The target is an RmlC-like cupin from Annulohypoxylon.

Target sequence: MAAKQLMTPPDIPVNLVRAKAGETFMLGTVQIRVMEDGSNTHDRLGTAEFIVPPNTDGPPKHWHEMHDETFLVLSGRMRFFIKDGGIVDCTEGDYVTVPVRSVHTWGTLDEGCKFPNTFTPAYYINYFKLLSQLSEAGKPMDKEINAKAMTYFATIGVD

Starting minibinder: MTKLEKYIEKYELLVKLQKEYQEIAEKNVKELIENDPESSFKFMEEVLKEFSKRRDEIYEKYA

Every structure here, and every rise, fall or tie in rank, was estimated by computation rather than measured.

The first step paired F41N with R55Y and probably ranked lower than the starting design. The binder's F41 had rested against target K148 and T151, while its R55 had touched target V100 and hydrogen-bonded to the backbone of E65. The variant could not be placed reliably on the target, so its contacts were unknown and neither mutation could be singled out. The starting design remained the template, the sequence on which the next step was built.

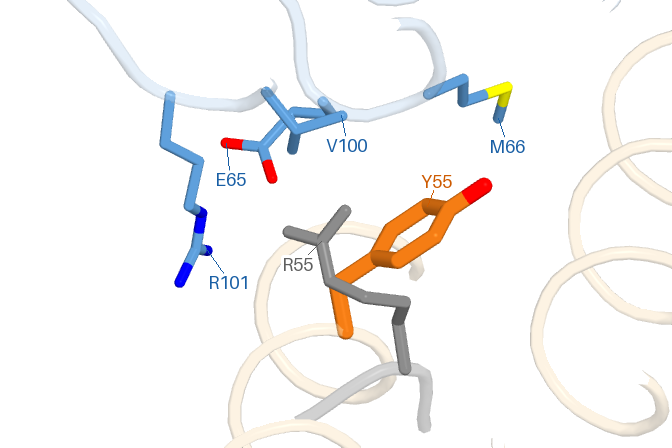
R55Y near target E65, M66, V100 and R101, with the old side chain gray, the new one orange and target residues blue. These views use one predicted model apiece and draw its polar contacts as dashes; the description keeps to bonds found in a majority of the models.

K3Q with Y21F left the rank about where it was. Binder position 3 made no lasting contact either way. In the first helix, Y21 had lain against target M66 and A154, its hydroxyl bonded to the backbone of T151. Phenylalanine gave up that bond but added contact with target Y152 and F153, and binder A25 also met Y152. The losses and gains may have balanced, and the pair was not kept.

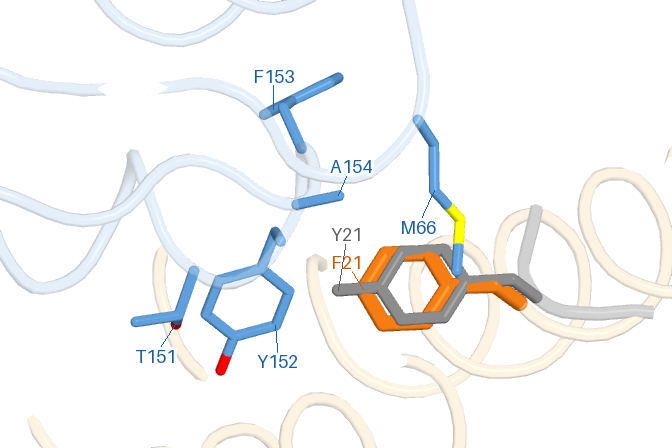
Y21F among target M66, T151, Y152, F153 and A154.

Combining Y21F with F51Y ranked far higher. F21 made the same exchange as before. In the second helix, F51 had touched only target M66, whereas tyrosine reached E65 as well, plausibly because a hydroxyl-tipped ring suits a spot where a greasy side chain adjoins an acidic one. Binder L48 gained target T151, although E26 left target Y123 and R55 lost its backbone bond. The previous step pointed toward F51Y as the difference, but the two mutations may have depended on each other. Both entered the template.

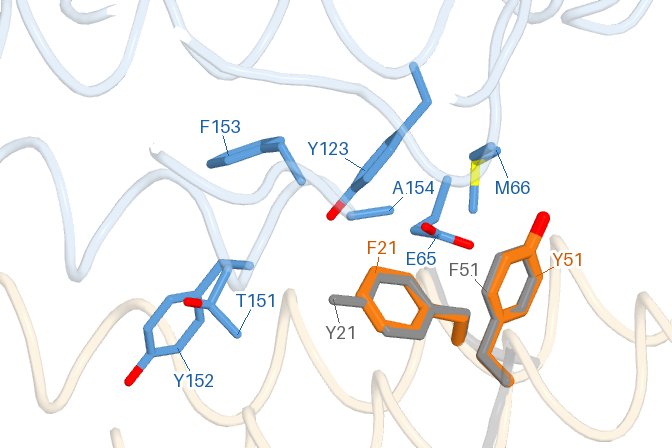
Y21F and F51Y with target E65, M66, Y123 and T151 through A154.

Q22E ranked level with this new template and was set aside. Like the glutamine, the glutamate leaned on target Y123, but it brought a negative charge close to target D43. A new salt bridge from binder K19 to D43 may have offset the repulsion.

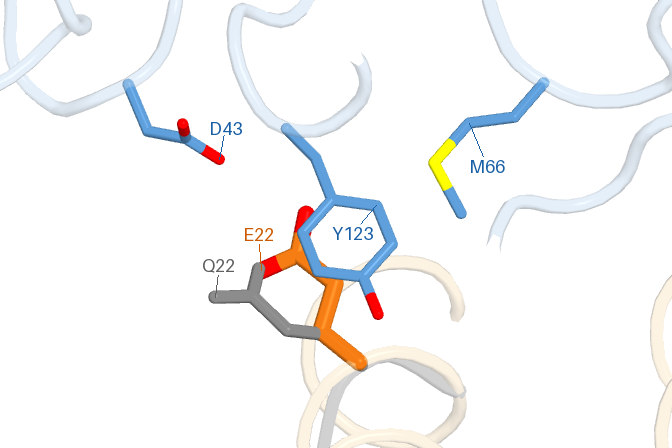
Q22E beside target D43, M66 and Y123.

With N28V, the design ranked lower. The binder's asparagine had only grazed target Y152, and valine sat against it more fully. Binder L32 gained a backbone hydrogen bond to target K139, but S40 lost its hydrogen bond to Y152. Extra nonpolar contact may have been a poor trade for that polar interaction.

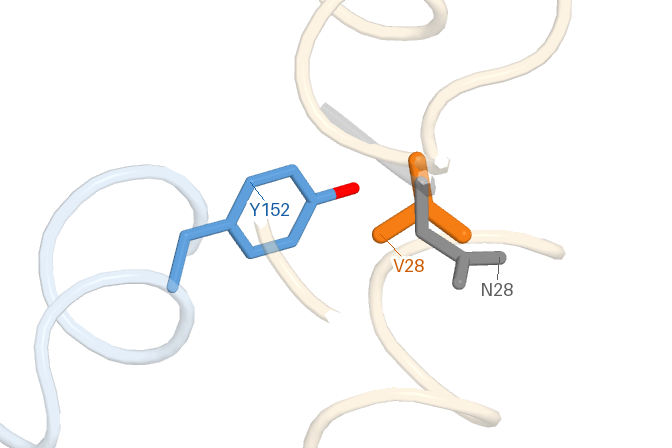
N28V next to target Y152.

F41M together with Y51F ranked far lower. Methionine kept the contact that F41 had made with target K148, but the salt bridge from binder E38 to that lysine disappeared. At binder position 51, removing the hydroxyl left contact with target M66 and none with E65. This fitted a preference for tyrosine there, though either mutation could have contributed to the fall.

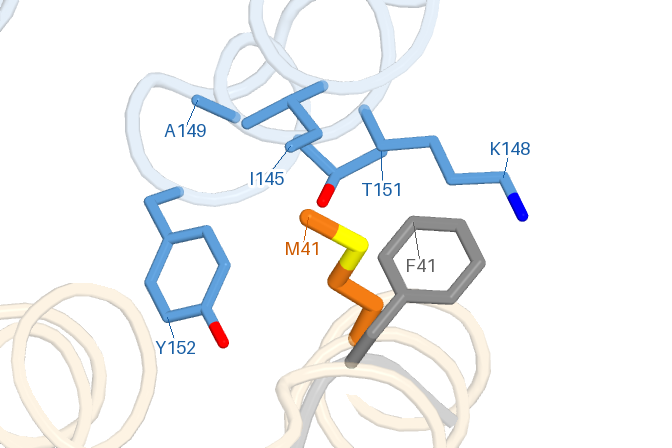
F41M facing target I145, K148, A149, T151 and Y152.

K30Q ranked higher and was carried into the template. Neither lysine nor glutamine at this first-helix position held a steady contact with the target. Elsewhere, binder L32 gained target K148, while F21 lost target F153 and V29 lost target L130. These shifts did not clearly explain the gain, and any benefit of removing the charge was presumably indirect.

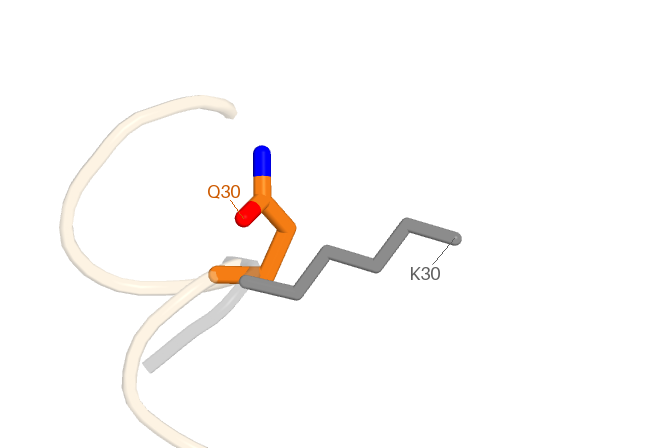
K30Q, with no target residue near enough to draw.

Q22E, tried on the updated template, ranked lower. Binder position 22 still touched target Y123, and the bridge from binder K19 to target D43 formed again. This time binder L32 lost target K148 and A149, and F41 exchanged target T151 for Y152, while V29 regained L130. The looser seating of L32 may have mattered, but glutamate had offered no advantage on either template.

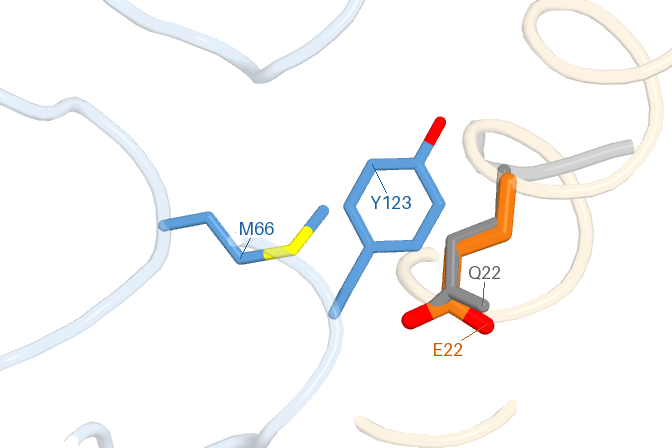
Q22E alongside target M66 and Y123.

A far lower rank followed E45A. The glutamate, in the binder's second helix, had only brushed target T151, and alanine made no steady contact. Binder F41 also lost a backbone hydrogen bond to target Y152. Such small changes hardly accounted for the size of the drop, though they suggested that E45 helped position its neighbors.

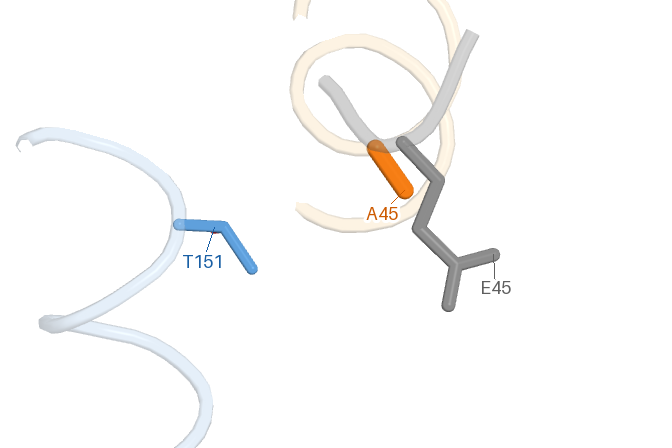
E45A near target T151.

R55Y on its own made no real difference to the rank and was not adopted. The binder's arginine had touched target V100 while sitting close to the like-charged R101. Tyrosine removed that repulsion and lay against R101 instead, apparently an even trade. In hindsight, F41N became the likelier source of trouble in the first step, although the template had since changed.

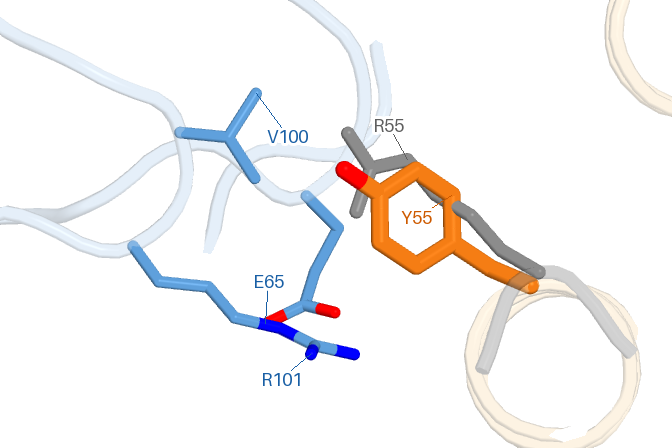
R55Y with target E65, V100 and R101.

I33A plus R55Y also ranked about the same as the template, which stayed in place. The binder's I33 had covered target L130 and L134. Alanine reached neither, making a backbone hydrogen bond to target K139 instead. Y55 again met target R101, and binder Q22 and V29 picked up target M66 and L130, respectively, which may have made up for the shorter side chain.

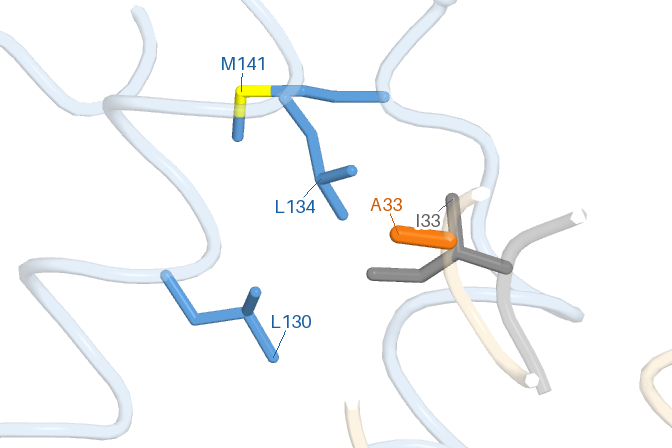
I33A opposite target L130, L134 and M141.

The mutation F41L ranked lower. Leucine preserved the contacts with target K148 and T151, but the hydrogen bond from this binder residue's backbone to target Y152 was gone. A side chain can influence such a bond by setting how its helix sits, and the broad phenylalanine ring may have done that better than leucine.

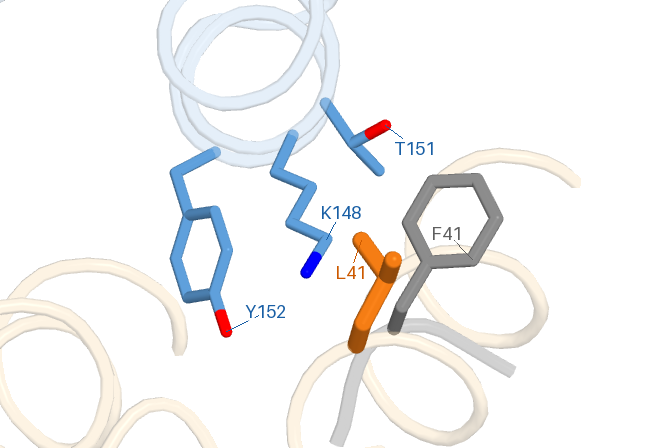
F41L against target K148, T151 and Y152.

Taken alone, I33A ranked lower. Once more the binder exchanged contact with target L130 and L134 for a backbone bond to K139, now with no gains elsewhere. Those leucines seemed to favor a sizeable hydrophobic partner, and the earlier tie suggested that changes accompanying R55Y had masked the cost.

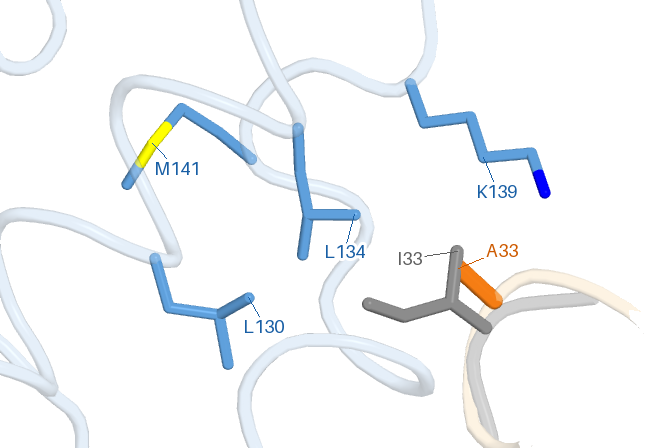
I33A with target L130, L134, K139 and M141.

A25G and S40A together ranked lower. Binder A25 had nestled against target Y152, whereas glycine only skimmed it and Y123. At binder position 40, alanine kept the backbone hydrogen bond to Y152 but lacked the hydroxyl for the side-chain bond. Binder V29 also left Y152, although F41 moved against it. Both mutations removed something from around this tyrosine, and glycine tends to destabilize helices, so their shares of the loss could not be separated.

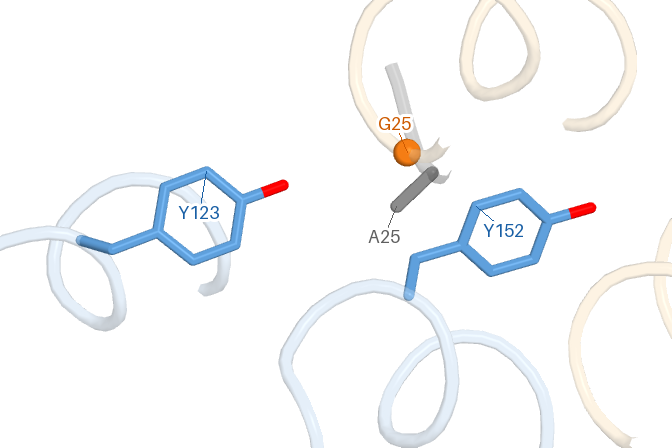
A25G near target Y123 and Y152.

The design ranked far lower with F21L. The binder's phenylalanine had spanned target M66, Y152 and A154, while leucine made only glancing contact with M66 and A154. Binder F41 lost its backbone bond to Y152 as well. Leucine was hydrophobic, but probably too short to fill the space occupied by the ring.

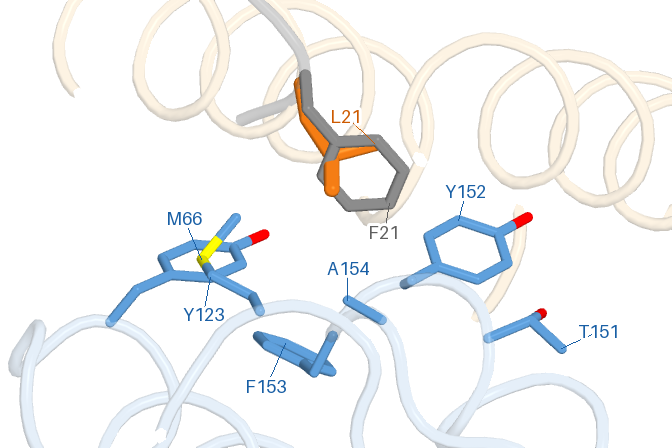
F21L among target M66, Y123 and T151 through A154.

Reverting the same position with F21Y ranked far lower too. Tyrosine restored the hydrogen bond to the backbone of target T151 but lost contact with Y152, and binder S40 and F41 both lost their backbone bonds to Y152. The hydroxyl seemed to hold the ring in a less useful position. Y21F had looked neutral alongside K3Q in the starting design, but with Y51 and Q30 present, phenylalanine was strongly preferred.

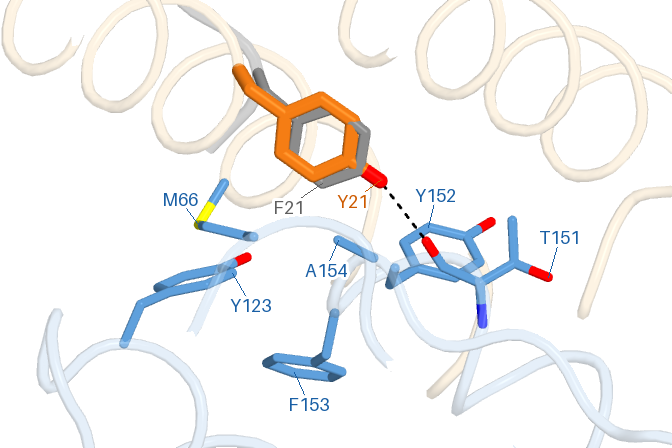
F21Y among target M66, Y123 and T151 through A154.

Y11H with Y51R ranked far lower. Binder Y11 had made only a faint contact with target R44, which histidine did not keep. At position 51, arginine still touched target M66 and hydrogen-bonded to the backbone of E65, but no longer lay against that glutamate as the ring had. Position 51 was the likelier cause, given its closer involvement with the target, though Y11H was not tested separately.

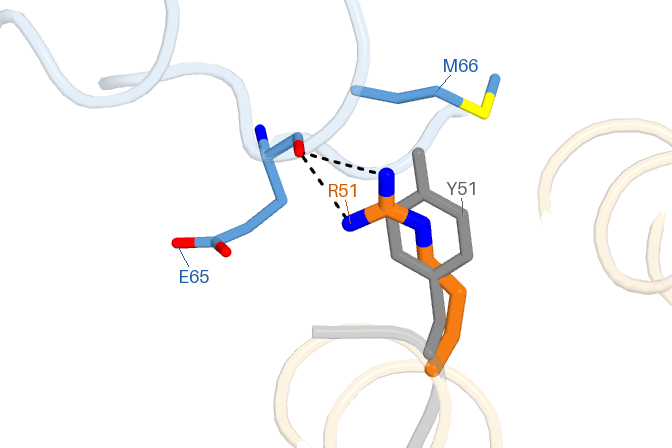
Y51R beside target E65 and M66.

Pairing E38D with L48Y gave a far lower rank. The binder's shorter aspartate retained the salt bridge to target K148. Y48 kept the leucine's contacts with target T151, A154 and I156 but lost E65, and the backbone bonds from binder S40 and F41 to target Y152 disappeared. The bulkier ring may have displaced the second helix, although a contribution from E38D could not be excluded.

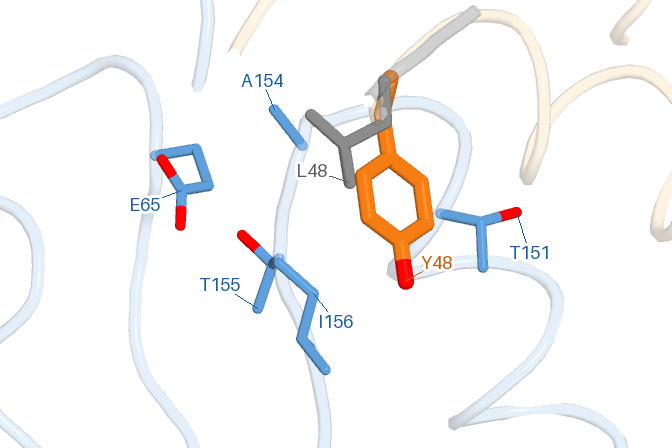
L48Y with target E65, T151, A154, T155 and I156.

The best design overall carried Y21F, K30Q and F51Y. It ranked far higher than the starting design, and its interface was predicted with confidence.

Final sequence: MTKLEKYIEKYELLVKLQKEFQEIAEKNVQELIENDPESSFKFMEEVLKEYSKRRDEIYEKYA

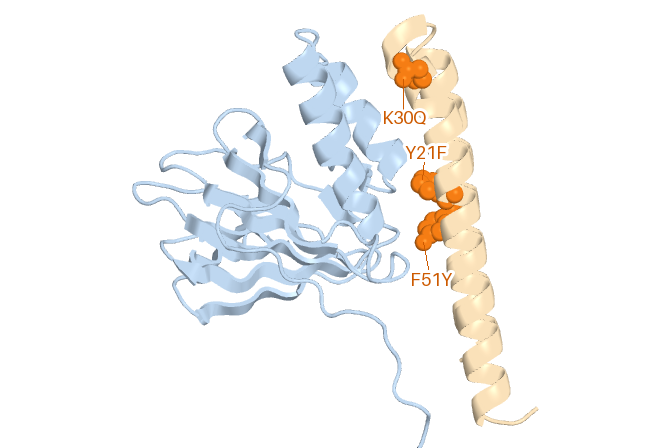
The final complex, with the target pale blue, the binder pale orange and the side chains that differ from the start as orange spheres.

The predictions favored a binder that enclosed target Y152 and covered nearby M66. Around Y152, that meant phenylalanine at binder position 21, a small alanine at 25, hydrophobic V29, L32 and M44, and hydrogen bonds from S40 and the backbone of F41, where phenylalanine was again preferred. At target M66 and E65, they favored tyrosine at binder position 51, with leucine at 48 extending toward target A154 and I156, though the evidence for both came from paired mutations. Binder I33 covered target L130 and L134, and the acidic binder residues E38 and D56 paired with target K148 and R101. Glutamine at 30 and glutamate at 45 were favored for reasons the contacts left unclear, while 55 accepted arginine or tyrosine.

The predictions argued against leucine or tyrosine at binder position 21, glutamate at 22, valine at 28, alanine alone at 33, leucine at 41 and alanine at 45. More broadly, variants that lost hydrogen bonds to target Y152 ranked lower, even when they gained contacts elsewhere.